User: The target is a cyanobacterial ribbon-helix-helix protein, CopG domain-containing.

Target sequence: MNTITIAISDERLHKLQKVAADLNVSIEDLLLISLDNLLAQREVSPPNISKNAELDPEIVDKFYALAKQWENEVAGMSSTAQMSQHPYYQEIISMGTKIVPLLLSELKKNPLYWLAALSAITGENPIKPEQRGRVKQMASAWIEWGRNQGYAIE

Starting binder: SPGMEILRALAEKFIEKTDQAFEEIRKFERGEASEEDVAKRVNEMLDALIEYFEFRMALRRAN

The two are predicted to dock like this:
């Protein structure tokens, strides 16, 4: 096994950290996601008009595959906090804002599953203090937020 | 749109720099390049990545 050490300037590192923080991912995940996403997107750039513009079928398939694997892995857990710490859940978060329409759509089916992912990806907190612990109200707050941002939600 | 054309061009630049970095890694594995040669190409790839996201974030703020 050969190891390569690569020096990264303080300025370059700070810029990478800022980008990673804006996307709520690690620098490692930023690099892995960027390679996959940019290579997949080199042919198409979505317009800036609708946030529900055509989703890449590969992204949709990846999300549902990860979500299924995650659900199987956490089925015996008693805590939503533990469930959201699972590596597959973190991989879903690392997919970034592209899957926000999918997460909002899935909130109707699994209101408790995707709240943490939405918060981590968007950096938003639309849930009011009086809504906390009220599952349907928390999901409704995110759905209303999504509609205000321009997402089309059934 | 002009912004999306620039973003596409930045993505293509990143892909090009990524290909160059992978080729240099393959050369290093064959003993045909130094660790320093690989580091140069990887840092050029990182610069292209940063440029892409900085422009993408600027587009988001403008809209």

All structures and binding effects discussed here are computed predictions, not measurements.

What does P2L+A9H+E16R do to the binder?

Model: Computed binding goes up sharply, making this mutant the baseline. The starting binder has no reliable placement, but now L2 nestles against target W70, E71, Y113 and W114. H9 lies against target V60 and Y64 and hydrogen-bonds to D61, which also forms a salt bridge with binder R16. These first-helix mutations arrive together, so none earns individual credit.

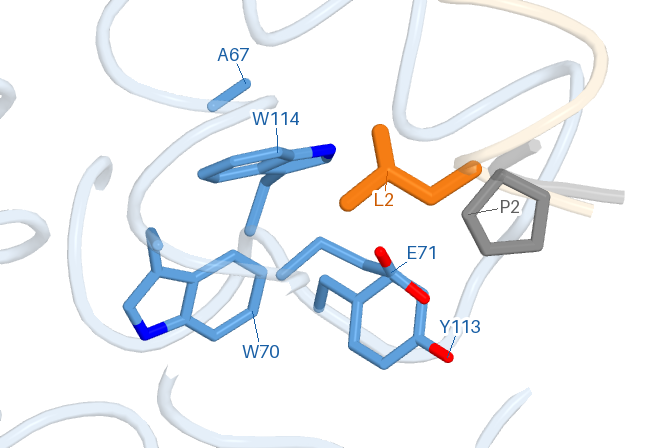
P2L near target W70, E71, Y113 and W114, with the old binder overlaid on the new pose, the old side chain gray, the new one orange and target residues blue. Each close-up shows one of several predicted models, with close polar atoms joined by dashes; a bond that most other predictions lack is treated as absent in the text.

User: What about R56Y?

Model: It is predicted to be tolerated, with no real change, so the baseline stays. In the second helix, R56 has no lasting contact, and tyrosine only grazes target L23.

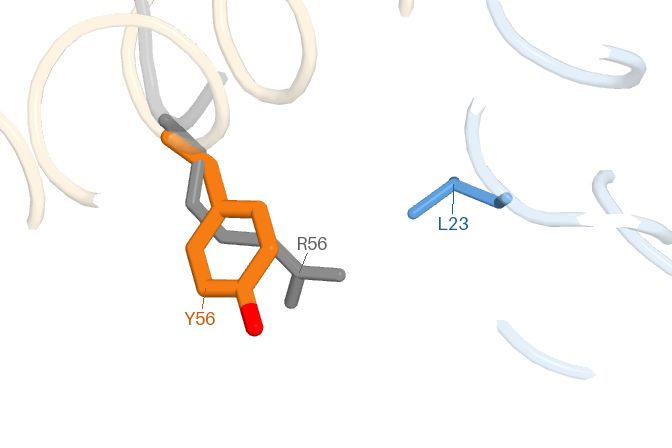
R56Y beside target L23.

User: And R16S+E35L+L49T?

Model: This mutant is predicted to bind far worse and is dropped. Its placement becomes uncertain. In the baseline, R16 pairs with target D61, E35 hydrogen-bonds to the target's T5 backbone, and L49 brushes target L31 and S34. Serine and leucine cannot reproduce those polar interactions, though the blame cannot be divided.

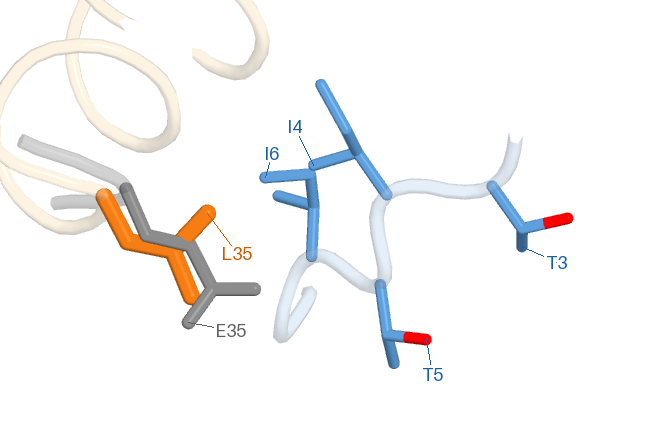
E35L with target T3, I4, T5 and I6.

User: How does F55L fare?

Model: Computed binding holds about level, and F55 stays. Its ring rests against target K68, while leucine makes no persistent contact, suggesting that this packing alone contributes little.

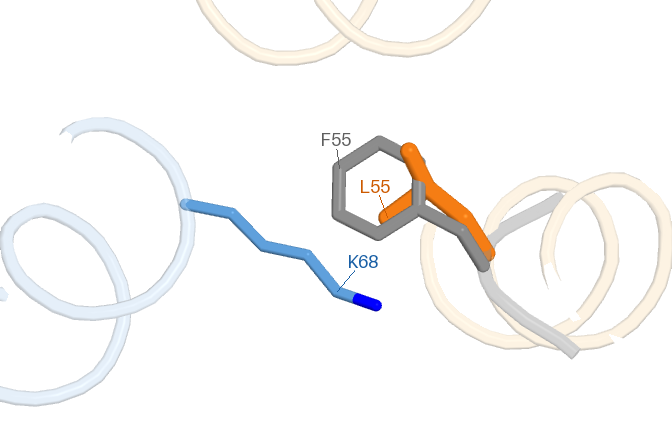
F55L next to target K68.

User: What happens with L2F?

Model: The prediction is essentially unchanged, so L2 remains. Phenylalanine keeps target Y113 and W114 but exchanges W70 and E71 for A67, while binder E5 and I6 lose some packing. This aromatic patch seems to accept either hydrophobic side chain.

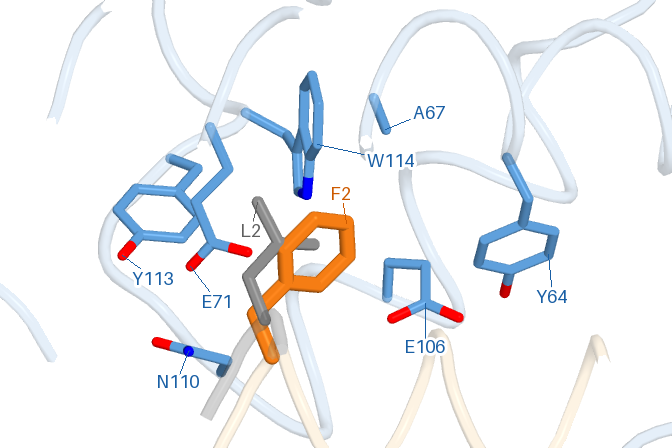
L2F among target Y64, A67, E71, E106, N110, Y113 and W114.

User: And F53Y?

Model: It is predicted to be advantageous and joins the baseline. The second-helix ring still sits against target V19, L23 and L30, and the new hydroxyl hydrogen-bonds to S34. Adding a polar link while preserving hydrophobic packing probably explains the gain.

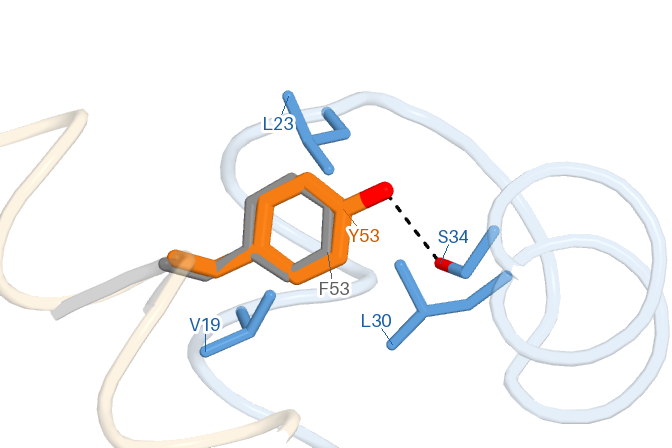
F53Y with target V19, L23, L30 and S34.

User: What does E5R+H9A+N43H do?

Model: Computed binding goes down, so the baseline stands. R5 trades a salt bridge to target K109 for one to E106, but either charge has a like-charged neighbor. A9 loses target V60 and D61. H43 keeps the hydrogen bond to the target's A7 backbone but loses the one to R12. Binder L2 also sheds much of its packing, leaving several possible causes.

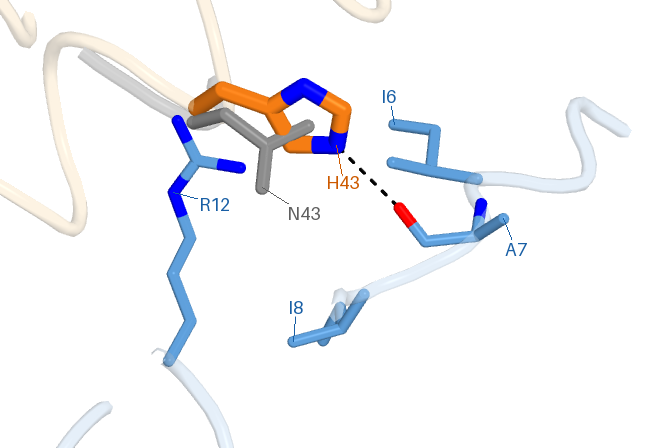
N43H near target I6, A7, I8 and R12.

User: How about R16K?

Model: It is predicted to be severely damaging, and R16 stays. Arginine lies against target P57 and pairs with D61, whereas lysine only skims P57 and loses the salt bridge. Binder L2 also shifts away from target W70, Y113 and W114. Charge alone appears insufficient, and arginine's reach and broad guanidinium group may hold the helix in position.

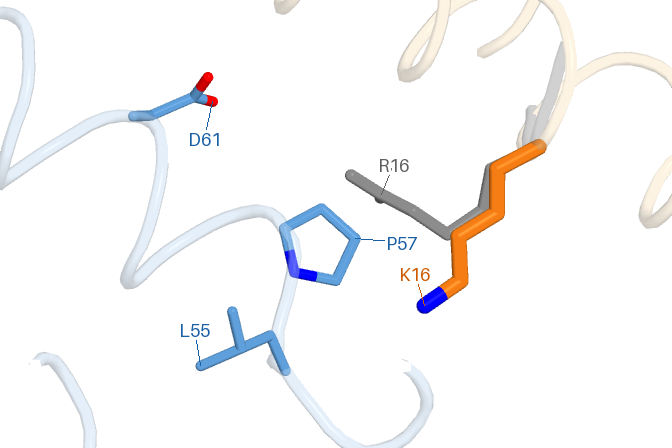
R16K with target L55, P57 and D61.

User: What comes of I6Y+V38M+I50V?

Model: Computed binding falls steeply, and the mutant is discarded. Binder position 6 switches from target K68 to Y64, M38 touches target I6 as well as I4, and the smaller V50 loses target R12. Binder F28 and E35 also let go of the target's I4–T5 stretch. The size changes may disturb the fit, but none is isolated.

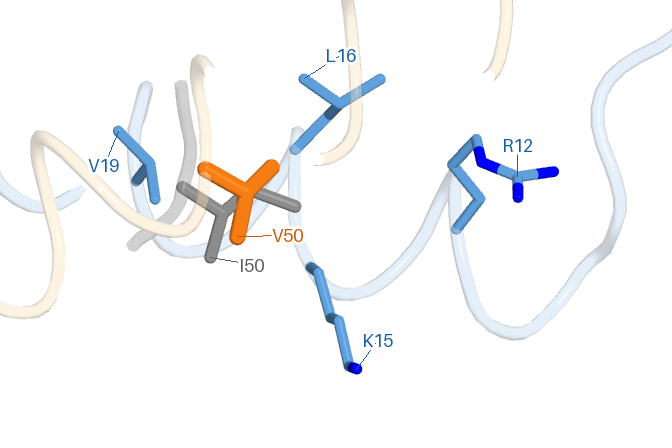
I50V beside target R12, K15, L16 and V19.

User: And R60V?

Model: The predicted effect is neutral, leaving the baseline as it is. Neither side chain, near the binder's C-terminus, engages the target consistently.

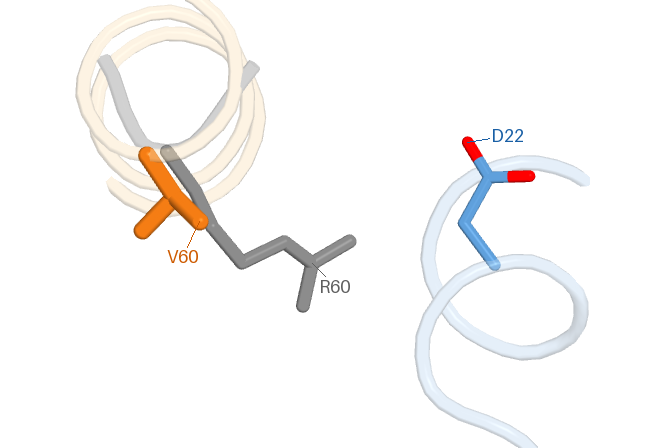
R60V with target D22.

User: What about E5H+F28I+L46M?

Model: This mutant is predicted to bind worse and is not kept. H5 replaces the salt bridge to target K109 with a hydrogen bond to E106. I28 retains target I4 but loses N2, and M46 gives up target I8 and L16 while gaining L31. Binder E35 also loses its hydrogen bond to the target backbone. Any of these could contribute.

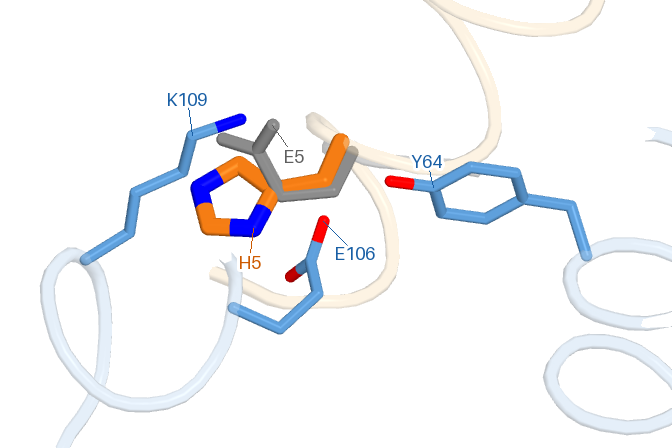
E5H near target Y64, E106 and K109.

User: What does H9A do alone?

Model: It is predicted to be damaging, so H9 remains. Alanine still touches target Y64 but loses V60 and the hydrogen bond to D61. Histidine likely suits this spot by offering both a flat ring and a polar group. This loss may also explain part of the decline with E5R+H9A+N43H.

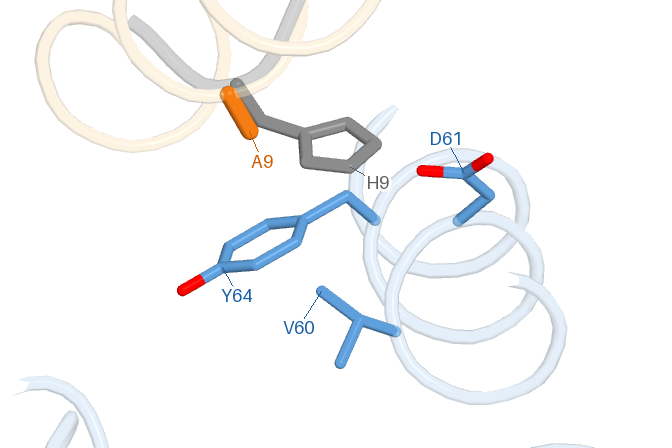
H9A with target V60, D61 and Y64.

User: And D19A+N43Y+L49I?

Model: Computed binding goes up, and all three enter the baseline. A19 gives up a salt bridge to target R42, which pairs with binder E12 instead. Y43 loses the hydrogen bond to target R12 but keeps the one to the A7 backbone, spreading its ring across I6, A7 and R12. I49 sits more firmly against target S34 than leucine does. Broader packing may be the reason, though the credit belongs to the combination.

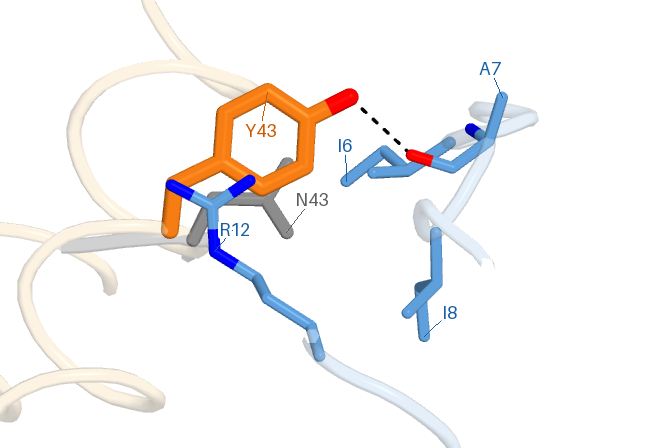
N43Y beside target I6, A7, I8 and R12.

User: How does V38R+L46Q+E54M turn out?

Model: It is predicted to bind much worse and is set aside. R38 loses valine's contact with target I4 and only brushes T5. Q46 hydrogen-bonds to the target's A7 backbone but abandons L16 and L31. Position 54 goes from marginal contact to none that lasts. Placing polar groups at hydrophobic sites is a plausible cause.

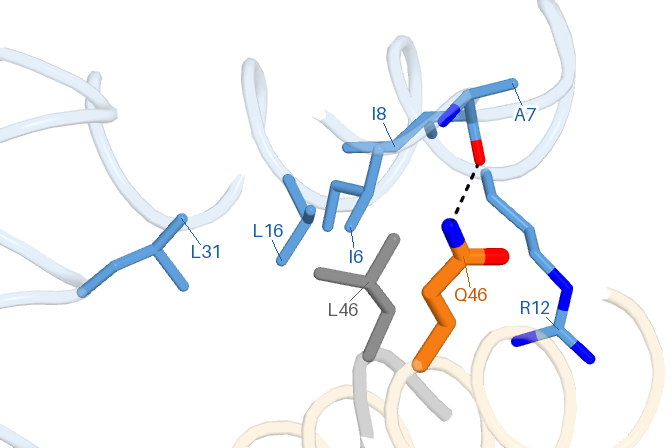
L46Q among target I6, A7, I8, R12, L16 and L31.

User: What about F55Y?

Model: This mutant is predicted to bind better and becomes the baseline. The ring stays against target K68, and the hydroxyl adds a hydrogen bond to E71. Since leucine here changes little, the benefit probably comes from that bond.

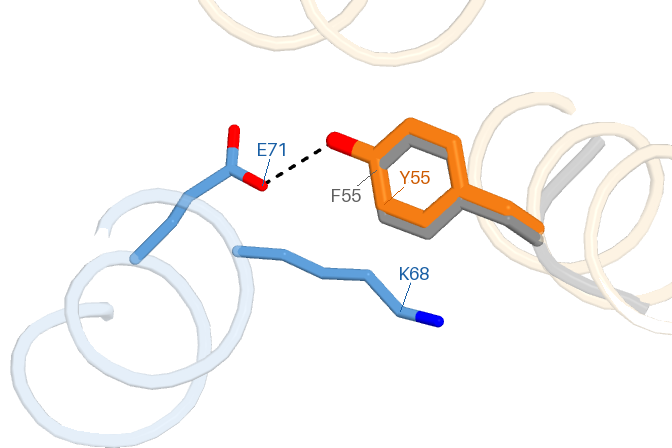
F55Y with target K68 and E71.

User: And Y52F+Y53H+E54D?

Model: The combination is predicted to be strongly damaging, so the baseline holds. F52 loses contact with target L38. H53 keeps target V19 and hydrogen-bonds to D22, but forfeits L23, L30 and S34. D54 loses a faint contact with target K15, and binder A11, E12 and F14 lose contacts too. Both tyrosines may help seat the helices, though their effects are not separated.

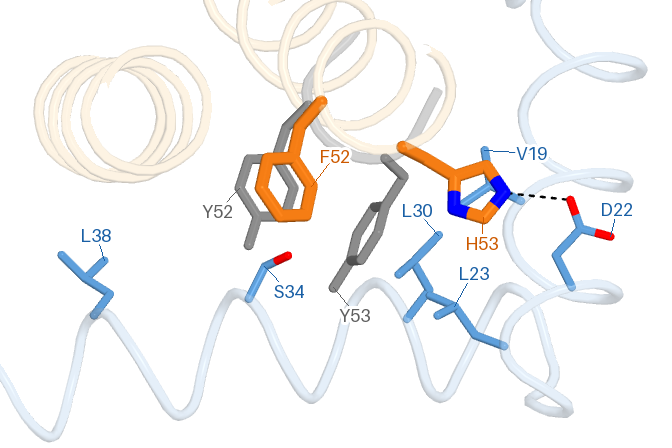
Y53H and Y52F with target V19, D22, L23, L30, S34 and L38.

User: Which design is best overall, and what does this target want?

Model: The best carries P2L+A9H+E16R+D19A+N43Y+L49I+F53Y+F55Y. It has a confidently modelled interface and is predicted to bind far better than the start.

Final binder: SLGMEILRHLAEKFIRKTAQAFEEIRKFERGEASEEDVAKRVYEMLDAIIEYYEYRMALRRAN

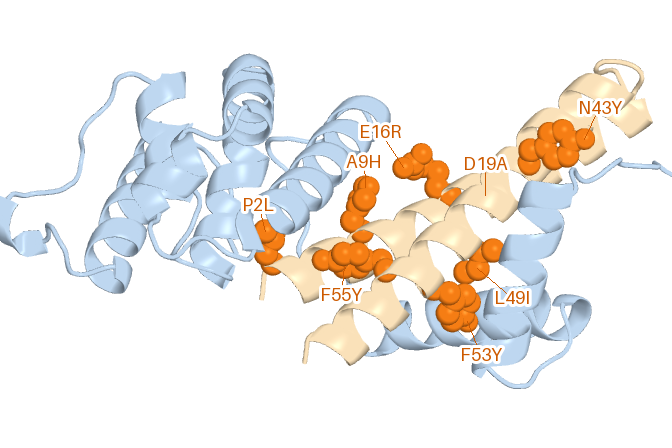
The final complex, with the target pale blue, the binder pale orange and side chains that differ from the start as orange spheres.

On the binder's first helix, the predictions favor leucine or phenylalanine at position 2 against target Y113 and W114, with H9 and R16 both engaging target D61. On the second, they favor tyrosines at 53 and 55, whose hydroxyls reach target S34 and E71.

Evidence from combined mutations is less certain, but supports Y43 along target I6, A7 and R12, Y52 against target L38, and E35 at the target's T5 backbone. It also supports hydrophobic V38, L46 and I50 against target I4, L16 and L31. Binder F14 and I15 cover the target's L35–L39 patch in the model, but are untested.

The predictions argue against alanine at binder position 9, lysine at 16 and, more tentatively, polar residues at 38 and 46 or histidine at 53. The substitutions at 56 and 60 offer no computed gain.